Target, a HIRAN domain protein from Geobacter: MIGRRDFFKVLGLAALIPAAPLKPASAGRRIDLLEVHIAGFQYHEGMSAGVFSMLKRGGELCLRREPDNPYDPFAIAMETQAGNKLGYLPRRINGIPAAILDQGVTTRAEIVEIDALAPPWERVLVRVWQEV

Starting nanobody (numbered sequentially along the chain): QVQLVESGGGLVQPGGSLRLSCAASGSIASMNELGWYRQAPGEQRESVASMLPGDLLVYADSVKGRFTISRDNAKNTVALQMNSLKPEDTAVYYCHALDYNGREPEEYWGQGTQVTVSS

All structures and binding effects were computed rather than measured.

## Design 1

Gly54Glu + Val58Ala + Tyr100Phe was predicted to be beneficial and became the working design. In CDR2, Glu54 met target Ser48 and hydrogen-bonded to the Ala49 backbone, where glycine had made no stable contact. Ala58 retained valine's contacts with target Ala116 and Leu117. In CDR3, Phe100 kept target Gln42 and Pro120 and gained Met47, but lost Trp121 and a backbone hydrogen bond to Tyr43. Binder Leu56 also gained target Phe52, while binder Leu52 loosened from target Arg123. The new hydrogen bond may have helped, but no mutation was tested alone.

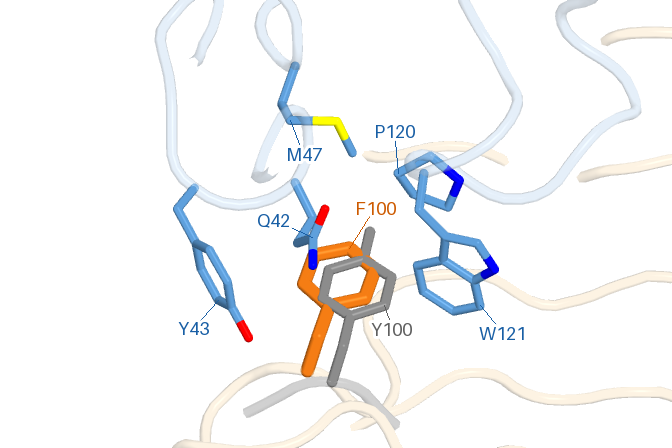
Tyr100Phe (old side chain gray, new orange) with target Gln42, Tyr43, Met47, Pro120 and Trp121 (blue). These views use one predicted model apiece and draw its polar contacts as dashes; the description keeps to bonds found in a majority of the models.

## Design 2

Introducing Leu52Trp + Ala58Leu + Tyr59Phe sharply lowered predicted affinity, and the variant, which could not be placed reliably, was dropped. Binder Ala58 had rested against target Ala116 and Leu117, with binder Leu52 and Tyr59 grazing the same loop. Enlarging two side chains there may have crowded it.

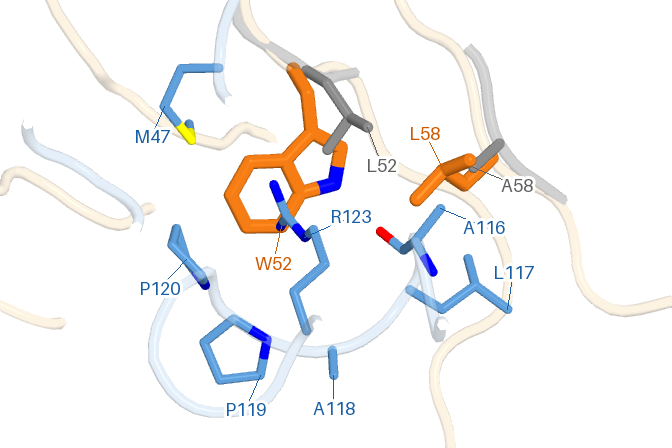
Leu52Trp + Ala58Leu overlaid on the earlier pose, near target Ala116, Leu117 and Arg123.

## Design 3

The Ala58Ile + Leu98Trp variant appeared, in the prediction, to bind far less strongly than the working design. No dependable pose emerged. Binder Leu98 had lain against target Trp121, where an indole may not have fitted, and isoleucine added bulk beside target Ala116 and Leu117.

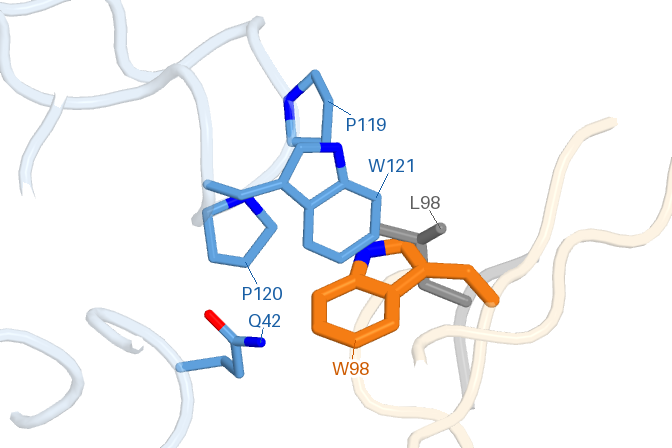
Leu98Trp overlaid on the earlier pose, near target Gln42, Pro119, Pro120 and Trp121.

## Design 4

Ser50Tyr + Tyr59Val + Phe100Asn was predicted to be strongly detrimental, leaving the binding geometry uncertain. Binder Ser50 and Tyr59 had only brushed target Leu117, whereas binder Phe100 had covered target Gln42, Met47 and Pro120. A small polar amide probably suited that largely nonpolar patch poorly, although the other mutations could have contributed.

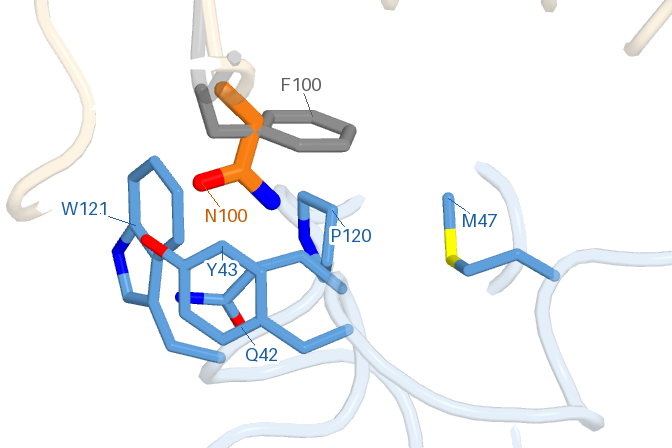
Phe100Asn overlaid on the earlier pose, near target Gln42, Met47 and Pro120.

## Design 5

Introducing Arg103Trp + Pro105Leu greatly reduced predicted affinity and gave no trustworthy complex. Binder Arg103 had formed a backbone hydrogen bond with target Tyr43, and binder Pro105 had sat against target Trp121. Proline both restrains a loop and stacks well on aromatic rings, so its removal may have unsettled CDR3.

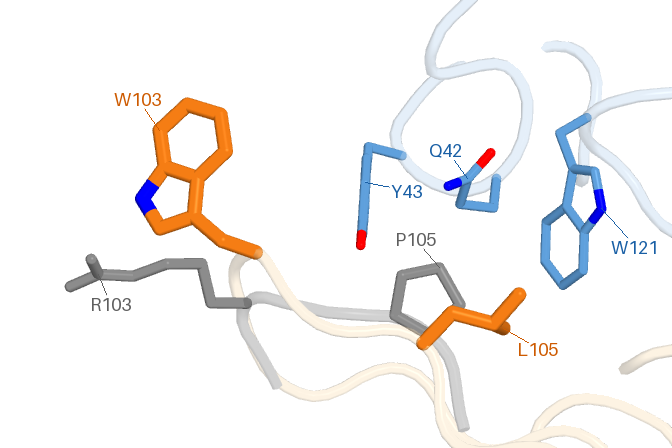
Arg103Trp + Pro105Leu overlaid on the earlier pose, near target Gln42, Tyr43 and Trp121.

## Design 6

As modelled, Ala58Glu + Glu104Leu + Pro105Trp seemed to bind much more weakly than the working design, with no clear orientation. Binder Glu104 had only skimmed target Tyr43. Likelier liabilities were the charge placed beside nonpolar target Ala116 and Leu117 and the loss of proline against target Trp121.

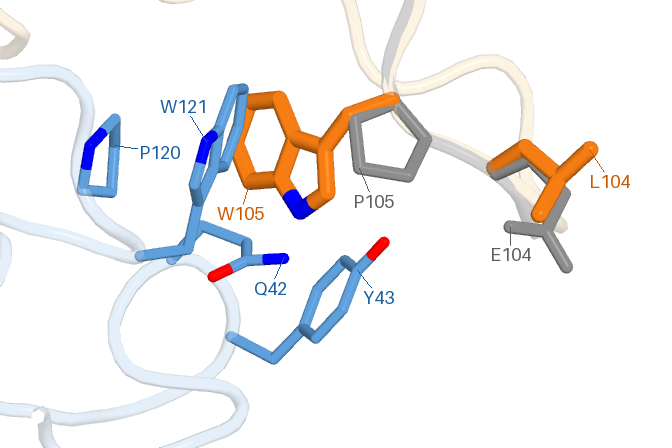
Glu104Leu + Pro105Trp overlaid on the earlier pose, near target Tyr43 and Trp121.

## Design 7

The computed effect of Leu52Arg + Leu56Arg + Arg103His was severely detrimental, and the pose was unresolved. Binder Leu56 had contacted target Phe52, binder Leu52 had lain near target Arg123, and binder Arg103 had hydrogen-bonded to target Tyr43. The new arginines may have sacrificed hydrophobic packing and brought like charges together.

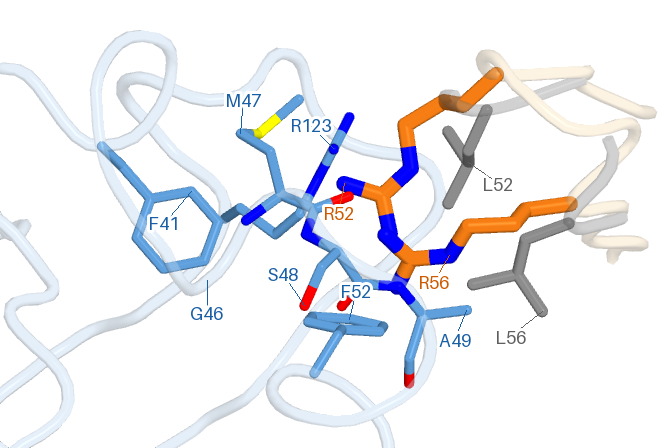
Leu52Arg + Leu56Arg overlaid on the earlier pose, near target Met47, Phe52 and Arg123.

## Design 8

Introducing Leu52Gly + Leu56Lys + Gly102Ala lowered expected affinity steeply, without a reliable placement. Binder Leu52 and Gly102 had made only marginal contacts, but exchanging glycines could have altered both loops' shapes. Lysine also put a charge where binder Leu56 had met the ring of target Phe52.

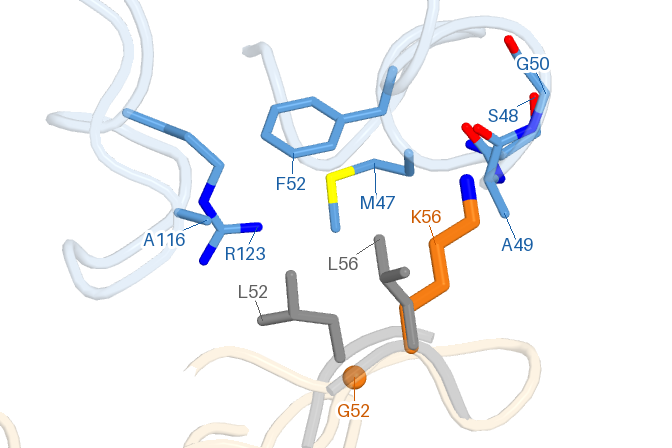
Leu52Gly + Leu56Lys overlaid on the earlier pose, near target Ala49, Phe52 and Arg123.

## Design 9

The Pro53Ser + Phe100Arg + Gly102Leu variant was predicted to bind far less strongly than the working design. Binder Pro53 and Phe100 had both touched target Met47, so polar replacements plausibly stripped its nonpolar cover, while leucine added bulk near target Tyr43. The modelled complex was too uncertain to confirm this.

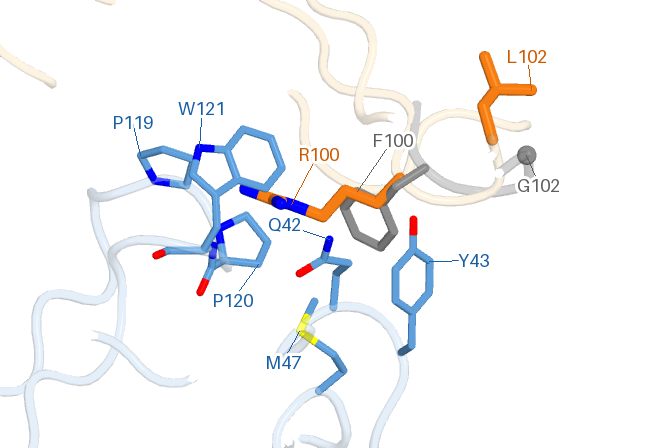
Phe100Arg + Gly102Leu overlaid on the earlier pose, near target Gln42, Tyr43 and Met47.

## Design 10

Leu34Phe + Phe100Tyr was predicted to be inconsequential and was not retained. Binder position 34 made no lasting target contact with either side chain. Tyr100 met target Gln42, Met47 and Pro120 as phenylalanine had, suggesting that the hydroxyl mattered little. Binder Leu52 regained target Arg123 without evident benefit.

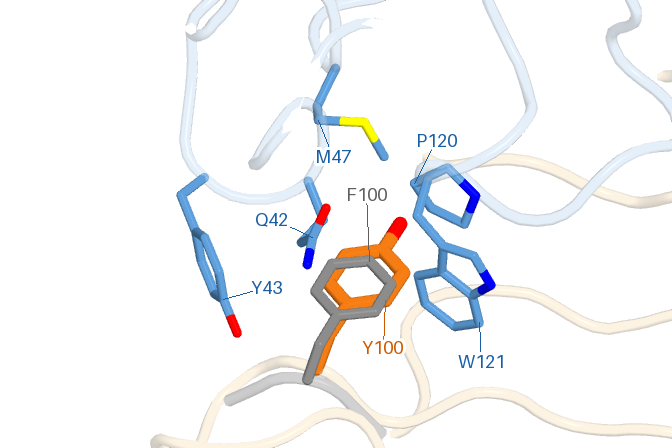
Phe100Tyr with target Gln42, Tyr43, Met47, Pro120 and Trp121.

## Design 11

Introducing Leu52Asp + Phe100Leu + Pro105Met greatly lowered predicted affinity, and no credible pose was obtained. The mutations put a charge near target Ala116 and Arg123, removed the ring beside Met47 and replaced the rigid partner of Trp121 with a flexible one. Their effects could not be separated.

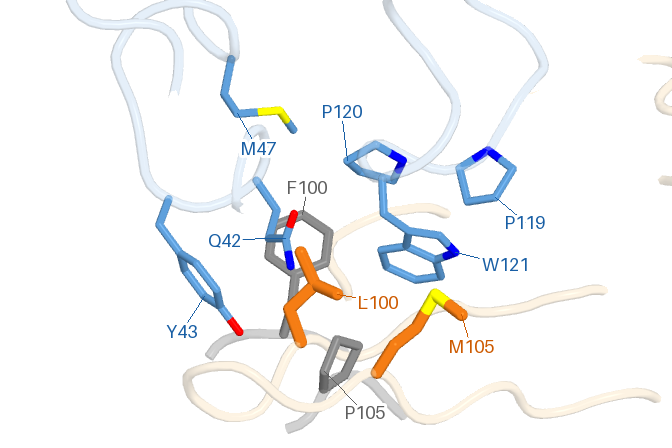
Phe100Leu + Pro105Met overlaid on the earlier pose, near target Gln42, Met47 and Trp121.

## Design 12

In the prediction, Leu52Ile + Phe100Ser + Pro105Ile seemed to bind far more weakly than the working design, and its placement was doubtful. Serine offered little surface for target Gln42, Met47 and Pro120, and the proline against target Trp121 was again absent. Either change might have loosened CDR3.

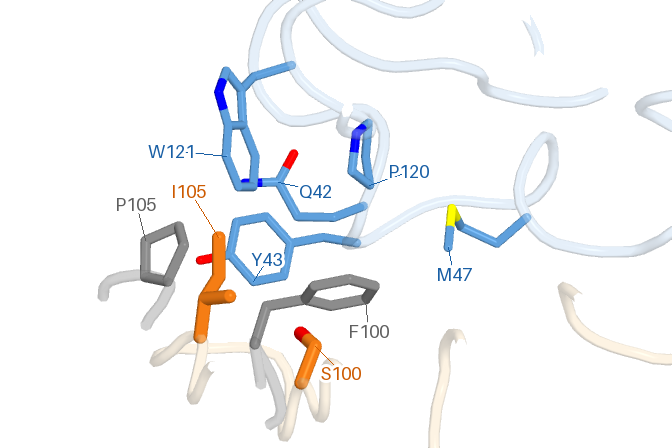
Phe100Ser + Pro105Ile with target Gln42, Met47, Pro120 and Trp121.

## Design 13

Ala29Ser + Leu56Tyr + Asp99Ser was computed to be beneficial, and all three mutations entered the working design. Where leucine had reached only target Phe52, binder Tyr56 spanned target Ala49, Phe52 and Ser53, a helical surface whose mixed character plausibly suited a ring with a polar tip. Binder Leu52 also engaged target Arg123. Neither new serine contacted the target consistently, though indirect effects remained possible.

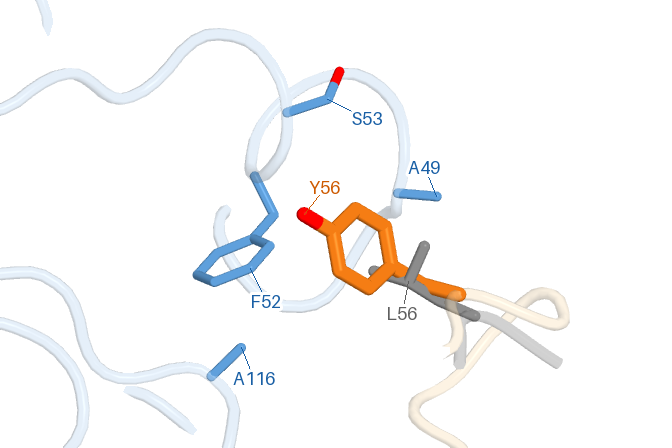
Leu56Tyr with target Ala49, Phe52, Ser53 and Ala116.

## Design 14

Introducing Leu52Ile + Glu54Leu sharply reduced predicted affinity, and the pair was discarded. Binder residue 52 shifted from target Arg123 to target Phe52. Binder Leu54 lost glutamate's contacts with target Ser48 and Ala49, including the backbone hydrogen bond, which a hydrocarbon side chain cannot form. That loss probably contributed, alongside the shift.

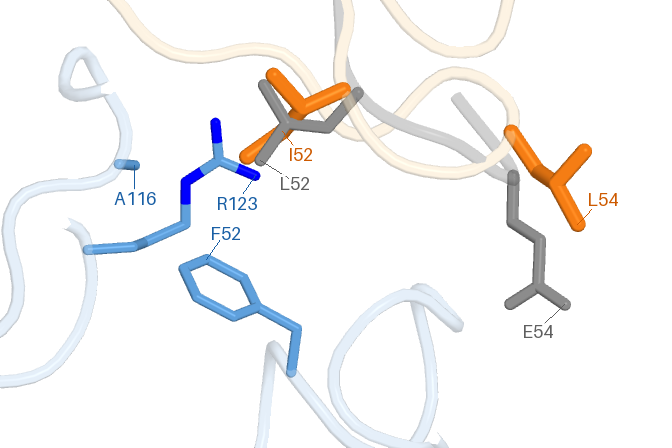
Leu52Ile + Glu54Leu with target Phe52, Ala116 and Arg123, the earlier binder overlaid on the new pose.

## Design 15

The Tyr59Ile + Phe100Tyr variant was expected to bind much less strongly than the working design and lacked a well-defined pose. Binder Phe100 had contacted target Gln42, Met47, Pro120 and Trp121, but tyrosine had been tolerated there in design 10. Suspicion therefore fell on Tyr59Ile, although the background differed and the faint contact of binder Tyr59 with target Leu117 did not explain the loss.

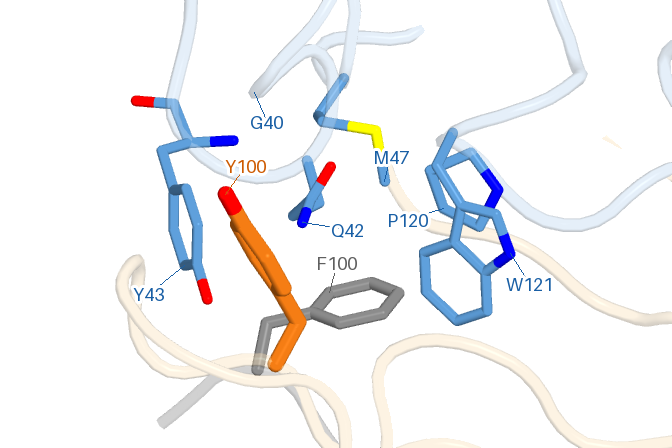
Phe100Tyr overlaid on the earlier pose, near target Gln42, Met47, Pro120 and Trp121.

## Design 16

Phe100Leu + Arg103Phe was predicted to be beneficial and was carried forward. Binder Leu100 kept target Gln42 but gave up Met47, Pro120 and Trp121, while binder Phe103, like the arginine just before it, only grazed target Tyr43. Elsewhere, binder Leu52 gained target Phe52 and binder Glu107 gained target Trp121. The mutated residues' own contacts did not explain the improvement, which may have reflected a resettling of the interface. The result also suggested that Phe100Leu was not the main liability in design 11.

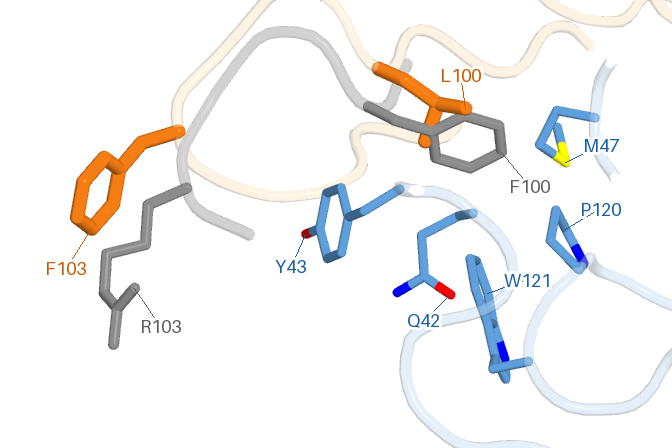
Phe100Leu + Arg103Phe with target Gln42, Tyr43, Met47, Pro120 and Trp121.

## Final design

Design 16 was the best overall and was predicted to bind far better than the starting nanobody. It carried Ala29Ser + Gly54Glu + Leu56Tyr + Val58Ala + Asp99Ser + Tyr100Leu + Arg103Phe.

Final sequence: QVQLVESGGGLVQPGGSLRLSCAASGSISSMNELGWYRQAPGEQRESVASMLPEDYLAYADSVKGRFTISRDNAKNTVALQMNSLKPEDTAVYYCHALSLNGFEPEEYWGQGTQVTVSS

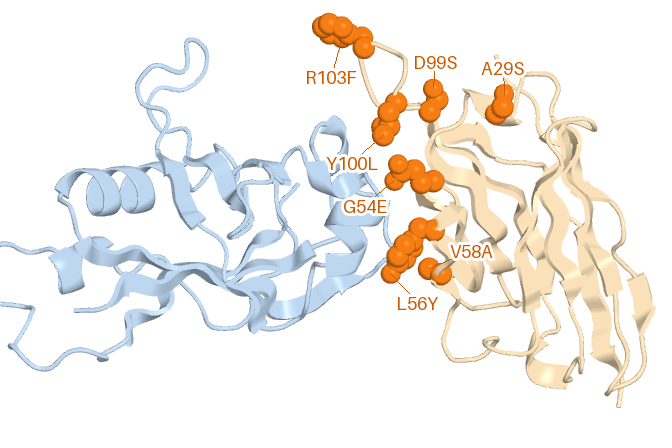
The final complex, with the target pale blue, the binder pale orange and side chains differing from the start as orange spheres.

## What the predictions favored

Along target residues 47 to 53, the predictions favored a binder with proline at 53 against Met47, a hydrogen-bond acceptor such as glutamate at 54 for the Ala49 backbone, and tyrosine at 56 across Ala49, Phe52 and Ser53. Binder Leu52 bridged target Phe52 and Arg123, and binder Glu33, never varied, formed a salt bridge with that arginine. Small binder residues, Ser47 and Ala58, met target Leu117, while binder Leu98, Pro105 and Glu107 surrounded target Trp121. Binder position 100, beside target Gln42, accepted leucine or an aromatic ring.

The predictions disfavored designs that replaced binder Leu52, Tyr59 or Pro105, or that placed a positive charge at 56, anything larger than valine at 58, or a small polar or charged residue at 100. Each of these changes came with others, so the cautions applied more firmly to the combinations than to any single mutation.